Side-chain changes in an antibody Fv against the cation-independent mannose-6-phosphate receptor

The target was a segment of this receptor (UniProt P08169): LLCGVSDGKQRFDLSALARHSELEQNWEAVDGSQREAEKKHFFINICHRVLQTGQARGCPEDAAVCAVDKNGSKNLGRFISSPTREKGNIQLSYSDGDECGGGQKIITNITLMCKPGDLESAPVLTTSRADGCFYEFEWRTAAACVL

The starting Fv was: VH: QVQLVQSGAEVKKPGASVKVSCKAFGYTFTDYYLHWVRQAPGQGLEWVGWINPNSGGTKYAQKFKGRVTMTRDTSISTAYMELSRLRSDDTAVYYCARDEGYSYGFFDYWGQGTMVTVSS VL: DIQMTQSPSSVSASVGDRVTIACRASQSISSYLNWYQQRPGKAPQLLIYAASSLQSGVPSRFSGSGSGTDFTLTINSLQPEDFATYYCQQSYRIPYTFGGGTKLEIK

Predicted starting complex, target first:
């Protein structure tokens, strides 16, 4: 597996977003459309499983995205595919998450968009499908810029 | 009123098993994790593991893996901890304790404790 | 595992005194530090969660502070019911671990 993509002329590397040490923190997004007690927190890593610390301490070991709420934690997808180029952006598709009904497993897509000079941004939840089987995040970051 | 009521004291021989129960009252049993914490006589507190009563998912401290099993029966709001192949250093009070499960991992309510004595 | 070290292991004090108990983690645990009081023969009771948040029903003479690796429980103006053993506990990472305890005794 690669933490980058090349299309023959341009090269991209997402490694700056990867969190490997428990001294670091997972990237985080909150579904702010919910009441506080029902809020779902998303813990996200790039090209690596989430760190099992803090609020993510109960996350499944192999989750690259983990949702946590009062009812527990869920694996929203694993890092088992390399990033791809999608219409000028980079897409990271995390698949083979927890079961979500009908024999389906949860998939999470992260679309990373170049924003020069900004490595302090965070992913934003843009889609949470009603059946609980699919999630999308958008992330504007310098790490998504061409090398 | 939140309350956790545990089963009574047990005396066991080395090599036996013990199963301690913890019945929950006054809250929605499946909304909170239940943990087991033990305390040997005159000693400090030691975390054994937790169960998510909603899913049945468990986590155990490494020193207990292979000897401990945590289960629950949601129809009677009761959690269980079974410890097998008992030895004398398993003698302790075993507490169940409630945790919100998603925040700071604090134990806001505790059972009264169950003394388990392991002696020949 | 994250080791939690409490000091002192015991302290002798009088009613009305101010007492400070320290807890140190072997690595940063952010604010994932909780404090409990245990009276003899009883289960522990939560005092402070998230390093500094006072549990409902706990008297305001109890306070907690710290972040990272170093934490403090402070009891202002000790009362007779405060003579007990105090434990810190980290919840930053599984397994949860406790400090060795601080026994607070009447002078």
């Amino acid at each position: 597996l690669l933490c980058g993509v090349s299309d023959g002329k341009q090269r991209f590397d997402l490694s700056a977003l990867a969190r490997h040490s428990e001294l670091e923190q997972n990237w985080e997004a909150v579904d702010g459309s919910q009441r506080e007690a029902e809020k779902k927190h998303f813990f996200i890593n790039i090209c690596h499983r989430v760190l099992q610390t803090g609020q993510a301490r109960g996350c499944p070991e192999d989750a690259a995205v983990c949702a946590v709420d009062k009812n527990g934690s869920k694996n929203l997808g694993r890092f088992i595919s390399s990033p791809t180029r999608e219409k000028g952006n980079i897409q990271l598709s995390y698949s083979d998450g927890d079961e979500c009904g009908g024999g389906q497993k949860i998939i999470t897509n992260i679309t990373l968009m170049c924003k020069p000079g900004d490595l302090e941004s965070a992913p934003v939840l843009t889609t949470s499908r009603a059946d609980g089987c699919f999630y999308e995040f958008e992330w504007r970051t310098a790490a998504a810029c061409v090398l | 009123q939140v309350q956790l009521v545990q089963s009574g004291a047990e005396v066991k021989k080395p090599g036996a098993s013990v199963k301690v129960s913890c019945k929950a009252f006054g809250y929605t049993f499946t909304d909170y994790y239940l943990h087991w914490v033990r305390q040997a006589p005159g000693q400090g507190l030691e975390w054994v593991g937790w169960i998510n009563p909603n899913s049945g998912g468990t986590k155990y401290a490494q020193k207990f893996k292979g000897r401990v099993t945590m289960t629950r029966d949601t129809s009677i709001s009761t959690a269980y901890m079974e410890l097998s192949r008992l030895r004398s250093d398993d003698t302790a009070v075993y507490y169940c304790a409630r945790d919100e499960g998603y925040s700071y991992g604090f134990f806001d309510y505790w059972g009264q404790g169950t003394m388990v004595t392991v002696s020949s | 595992d994250i080791q939690m070290t409490q000091s002192p292991s015991s302290v002798s004090a009088s009613v009305g005194d101010r007492v400070t108990i320290a807890c140190r983690a072997s690595q940063s645990i952010s604010s994932y530090l909780n404090w409990y009081q245990q009276r003899p023969g009883k289960a522990p009771q939560l005092l402070i969660y998230a390093a500094s948040s006072l549990q409902s029903g706990v008297p305001s003479r109890f306070s907690g502070s710290g972040s990272g690796t170093d934490f403090t429980l402070t009891i202002n103006s000790l009362q007779p019911e405060d003579f007990a053993t105090y434990y810190c506990q980290q919840s930053y990472r599984i397994p949860y671990t406790f400090g060795g305890g601080t026994k607070l005794e009447i002078k």

Numbering is sequential along each chain, not by an antibody scheme. Antibody residues are marked VH or VL, and unmarked residues belong to the target. All structures were computer models, and the effects on binding were predicted from them rather than measured.

The starting site lay on target loops. Arg57 was hydrogen-bonded to VL Tyr96 and to the backbones of VH Ser103 and VL Ser91. Nearby, VL Tyr32 and VL Tyr92 covered the stretch from Thr53 to Gln55, and VH Trp50 rested on Gly58. On one flank, VL Gln27 and VL Arg93 engaged Glu22. On the other, the VH loops met Asp69 through Gly72.

1. The first round combined VH K59N with VL S30Y. Neither original residue had a persistent contact with the target. The modelled interaction became much weaker than that of the starting design, which remained the baseline. The Fv could no longer be placed reliably, so its contacts offered no explanation.

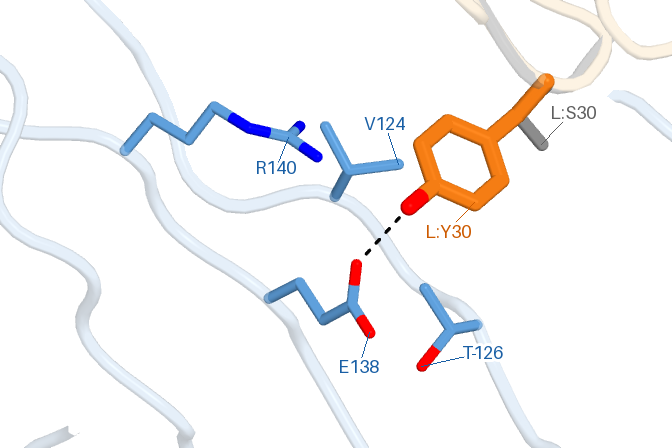
VL S30Y near Val124, Thr126, Glu138 and Arg140, with the earlier Fv overlaid on the new pose (old side chain gray, new orange, target residues blue). Dashes in these pictures mark polar contacts in a single prediction; the text goes by what most predictions agree on, which may be fewer bonds.

2. VH Y33W/K59N paired the same change at position 59 with a larger ring in CDR-H1, where VH Tyr33 had rested on Gly72. This was predicted to destabilize the complex greatly and was dropped. No dependable pose emerged, and neither change could be blamed individually.

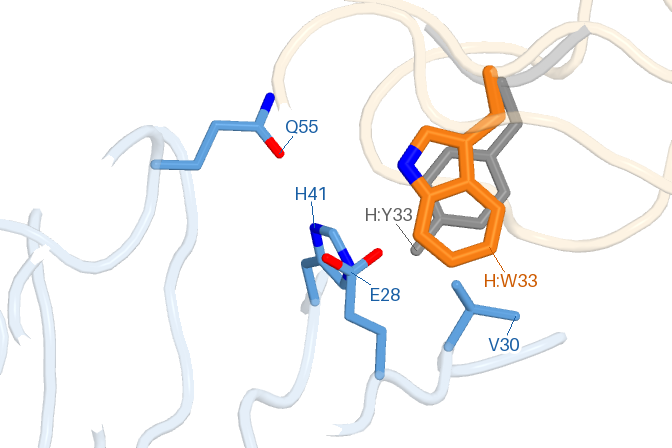
VH Y33W with Glu28, Val30, His41 and Gln55, the earlier Fv overlaid on the new pose.

3. VH K59N/G101P replaced two residues without lasting target contacts, the glycine lying in CDR-H3. The pair was expected to hurt slightly, and the baseline stood. VH Pro101 lay against Lys70 and Gly72, while VH Asn59 found no partner. A side chain at VH position 101 could thus reach the target, although here without net benefit.

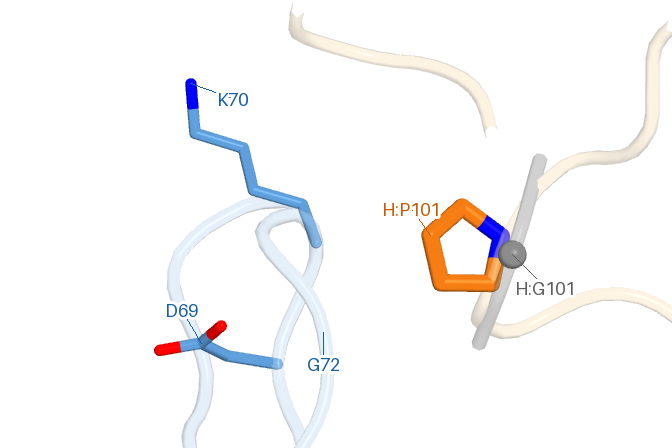
VH G101P beside Asp69, Lys70 and Gly72.

4. VH K59N was then made alone, removing a CDR-H2 lysine that had no regular partner on the target. The modelled interaction weakened sharply, and the change was not kept. The pose was uncertain, and no lost contact accounted for the result. This change could therefore have sufficed for the losses in rounds 1 and 2, whereas the proline in round 3 apparently offset much of its cost.

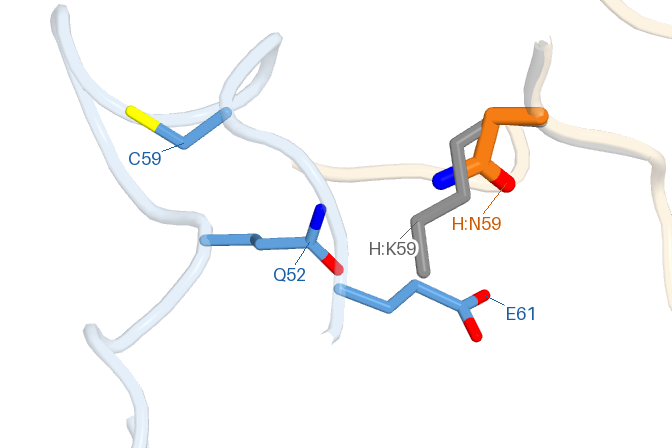
VH K59N with Gln52, Cys59 and Glu61, the earlier Fv superposed on the new pose.

5. VH K59N was next joined by VL I94W, at a CDR-L3 isoleucine that only grazed Arg57. A large destabilization was predicted, leaving the starting design in place. Without a trustworthy pose, the round showed only that this tryptophan did not compensate for VH K59N.

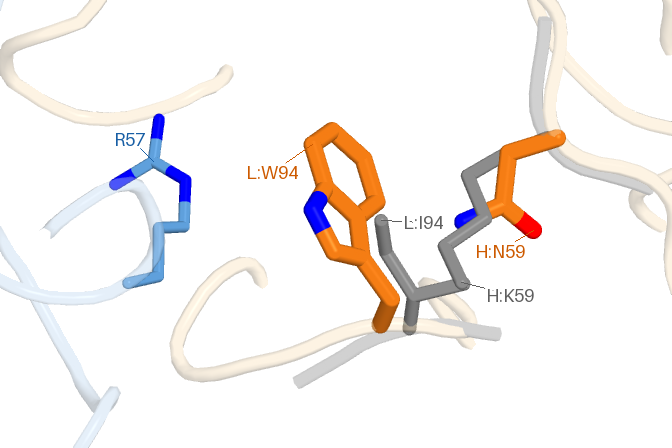
VH K59N and VL I94W with Arg57, the earlier Fv superposed on the new pose.

6. This round combined VH K59N with VL Y92W. In CDR-L3, VL Tyr92 had covered Thr53 and Gly54, shared a main-chain hydrogen bond with Gly54 and bonded to the backbone of Glu22. The modelled interaction became slightly stronger, and both changes entered the baseline. VL Trp92 lost the Glu22 bond but retained the other contacts, while VH Asn59 remained unengaged. Comparison with round 4 credited the tryptophan, whose broader ring probably suited the exposed backbone around Gly54.

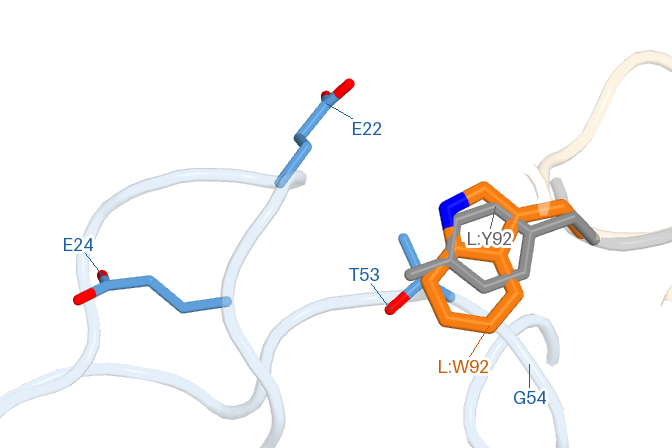
VL Y92W beside Glu22, Glu24, Thr53 and Gly54.

7. VL Y32W/W92Y exchanged the two aromatic residues lying against Gly54. VL Tyr32, in CDR-L1, had also bonded to the Gln55 backbone, and VL Trp92 had covered Thr53. The exchange was expected to hurt severely and was discarded. No reliable pose was found. Because restoring VL Tyr92 recreated the round 4 design with one further change, the loss could not be assigned to VL Trp32.

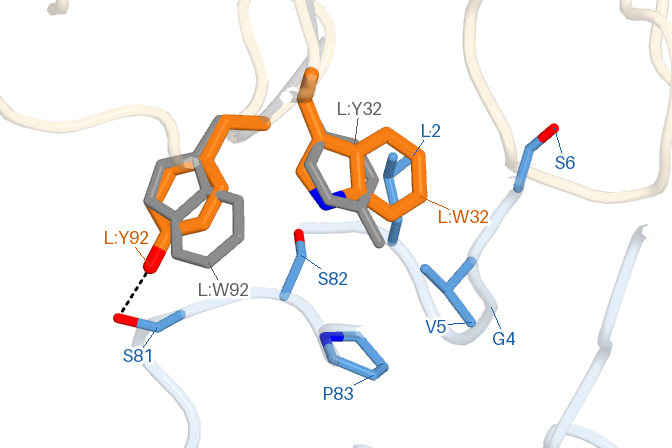
VL Y32W/W92Y with Leu2, Val5, Ser81 and Pro83, the earlier Fv overlaid on the new pose.

8. VH D99E/G101W enlarged two CDR-H3 residues that had only brushed Arg57. The pair was predicted to stabilize the complex greatly and was carried forward. VH Glu99 formed a salt bridge with Arg57, and VH Trp101 settled against His41, Val68, Asp69 and Lys70. Nearby, VH Asn52 moved its hydrogen bond from the backbone of Asn71 to that of Lys70, VH Asn54 bonded there too, and VH Tyr33 left Gly72. The extra methylene plausibly brought the carboxylate within reach of Arg57, while the indole filled space that glycine had left empty. Their separate contributions were not tested.

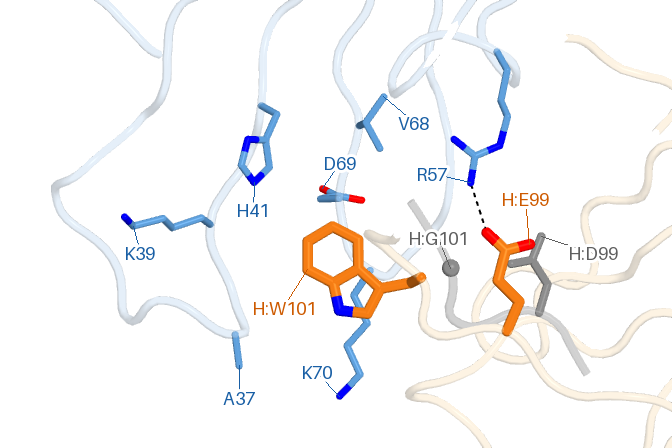
VH D99E/G101W among Lys39, His41, Arg57, Val68, Asp69 and Lys70.

9. VH N59R accompanied VL S30R/R93K. Beforehand, VH Asn59 had skimmed Gly58, VL Ser30 had lacked a partner and VL Arg93 had leaned on Thr53. The modelled interaction was essentially unchanged, so the baseline was retained. VH Arg59 bonded to the Gly58 backbone, VL Arg30 bonded to the Leu23 backbone and lay against Gln25, and VL Lys93 formed a salt bridge with Glu22. These contacts may only have repaid the cost of desolvating and ordering long, charged side chains.

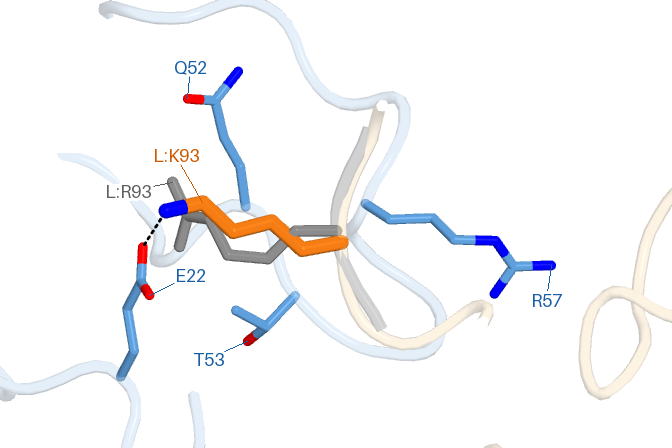
VL R93K with Glu22, Gln52, Thr53 and Arg57.

10. VH N54E placed an acid in CDR-H2, where the asparagine had bonded to the Lys70 backbone and touched Asn71. The predicted effect was strongly destabilizing, and the asparagine stayed. VH Glu54 still touched Asn71 but made no bond to Lys70. VH Asn52 shifted its bond back to Asn71, and VH Ser55 lost its own bond to that residue. A carboxylate cannot donate a hydrogen bond to a backbone carbonyl as an amide can, which probably unsettled this network.

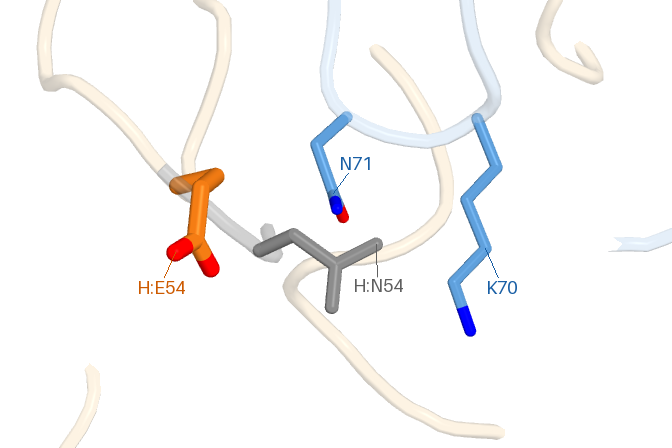
VH N54E beside Lys70 and Asn71.

11. VH Y109S removed a ring at the base of CDR-H3 that had no sustained target contact. It was expected neither to help nor to hurt, and was not adopted. The serine likewise stayed clear of the target, the likely reason for this tolerance. Elsewhere, VH Asp31 reached Lys70 and VL Tyr32 bonded to the Gln55 backbone, while VH Trp101 parted from Val68.

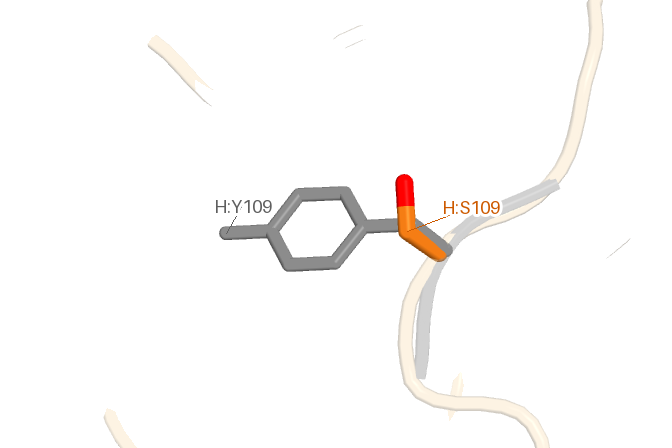
VH Y109S, with no target residue near enough to be drawn.

12. VL S28Y/S30R altered two CDR-L1 serines, the first in marginal contact with Glu22 and Leu23 and the second unengaged. Predicted stability remained about level, and the baseline held. VL Tyr28 lay across Glu22 and Leu23, and VL Arg30 bonded to Gln25. These gains may have been cancelled by losses, since VL Gln27 released Glu22 and VH Trp101 left Val68.

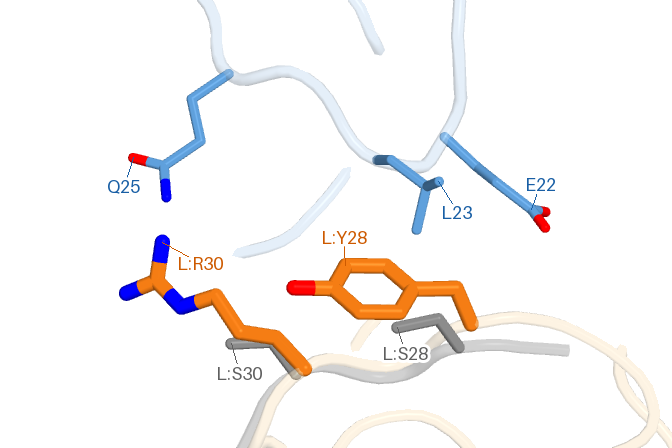
VL S28Y/S30R beside Glu22, Leu23 and Gln25.

13. VH E100D shortened a CDR-H3 acid with no stable target contact, while VL W92Y replaced the tryptophan over Thr53 and Gly54. The modelled interaction grew neither stronger nor weaker, and neither change was kept. VH Asp100 remained unengaged, whereas VL Tyr92 preserved the tryptophan's contacts and recovered the bond to the Glu22 backbone. The choice of ring perhaps mattered less once CDR-H3 had been remodelled, although the reversion was not tested alone here.

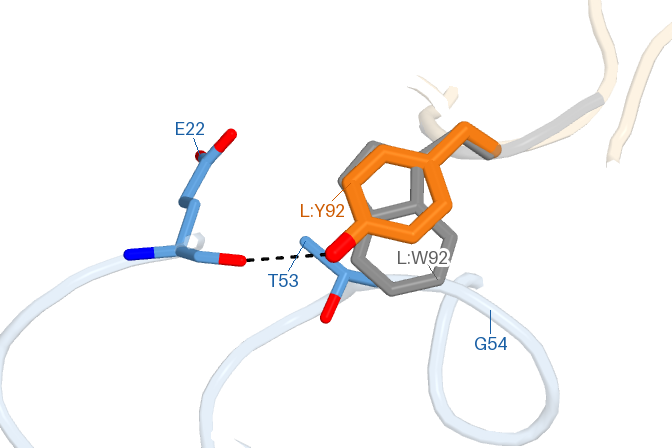
VL W92Y with Glu22, Thr53 and Gly54.

14. VH N59R and VL S28Y were brought together, replacing residues in glancing contact with Gly58 and with Glu22 and Leu23, respectively. The combination was expected to help slightly and became the baseline. VH Arg59 bonded to the Gly58 backbone and VL Tyr28 rested on Leu23, although VL Gln27 again released Glu22. The longer side chains probably closed small gaps at the rim. Each had given no net gain in rounds that included VL S30R, but neither was tested alone.

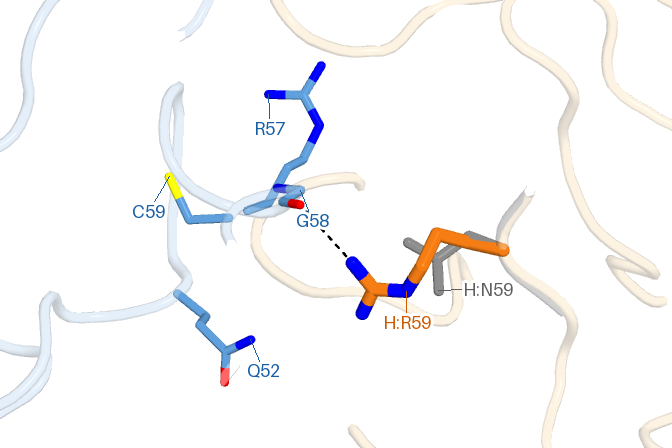
VH N59R beside Gln52, Arg57, Gly58 and Cys59.

15. VH S103R lengthened a CDR-H3 residue whose backbone had bonded to Gln55 and Arg57. A much weaker modelled interaction resulted, and the serine was retained. VH Arg103 kept only the Arg57 bond. Lys70 lost its salt bridge with VH Asp31 and its bond to VH Asn52, although VH Trp101 gained bonds to Arg57 and Lys70. A bulky cation near Arg57 may have displaced the loop through crowding or repulsion.

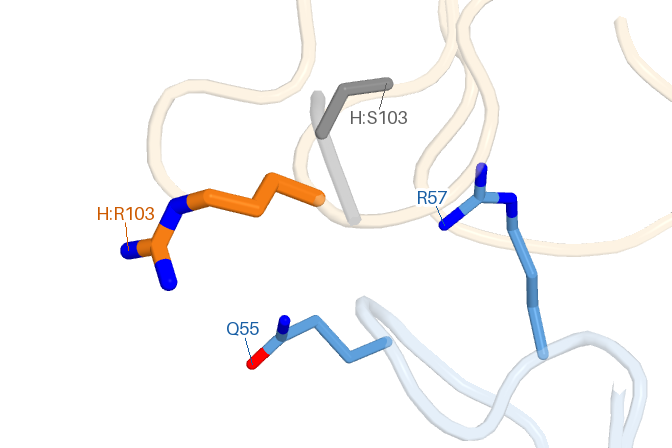
VH S103R beside Gln55 and Arg57.

The best design overall came from round 14. It carried VH K59R/D99E/G101W and VL S28Y/Y92W, and its modelled interaction was far stronger than that of the starting Fv.

Its sequence was: VH: QVQLVQSGAEVKKPGASVKVSCKAFGYTFTDYYLHWVRQAPGQGLEWVGWINPNSGGTRYAQKFKGRVTMTRDTSISTAYMELSRLRSDDTAVYYCAREEWYSYGFFDYWGQGTMVTVSS VL: DIQMTQSPSSVSASVGDRVTIACRASQYISSYLNWYQQRPGKAPQLLIYAASSLQSGVPSRFSGSGSGTDFTLTINSLQPEDFATYYCQQSWRIPYTFGGGTKLEIK

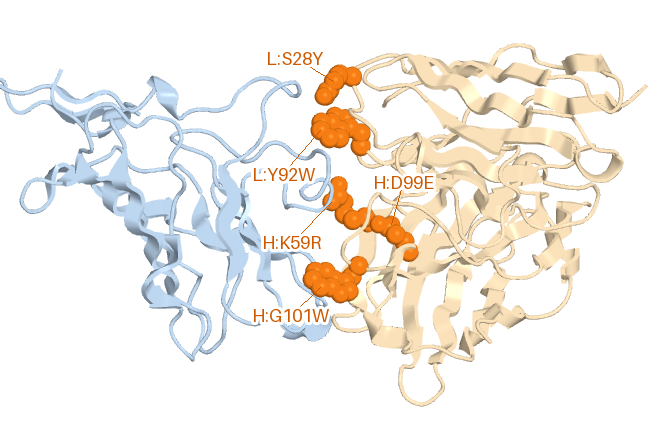
The final complex, with the target pale blue, the Fv pale orange and the side chains that differ from the start as orange spheres.

The predictions favored a binder that surrounded Arg57, with glutamate at VH 99 to pair with its charge, VL Ile94 and VL Tyr96 alongside it, and backbone bonds from VH Ser103 and VL Ser91. The largest predicted gain came when that glutamate arrived together with tryptophan at VH 101, facing His41, Asp69 and Lys70. Aromatic rings at VL 32, VL 92 and VH 50 suited the surfaces at Gly54 and Gly58, while neutral hydrogen-bond donors at VH 52, 54 and 55 matched the backbone of Lys70 and Asn71. On the flanks, VH Asp31 and VL Arg93 complemented the charges of Lys70 and Glu22, and arginine at VH 59 with tyrosine at VL 28 added a little. The predictions disfavored glutamate at VH 54, arginine at VH 103 and, without a compensating change, asparagine at VH 59. Additional polar contacts at the rim did not reliably strengthen the modelled interaction.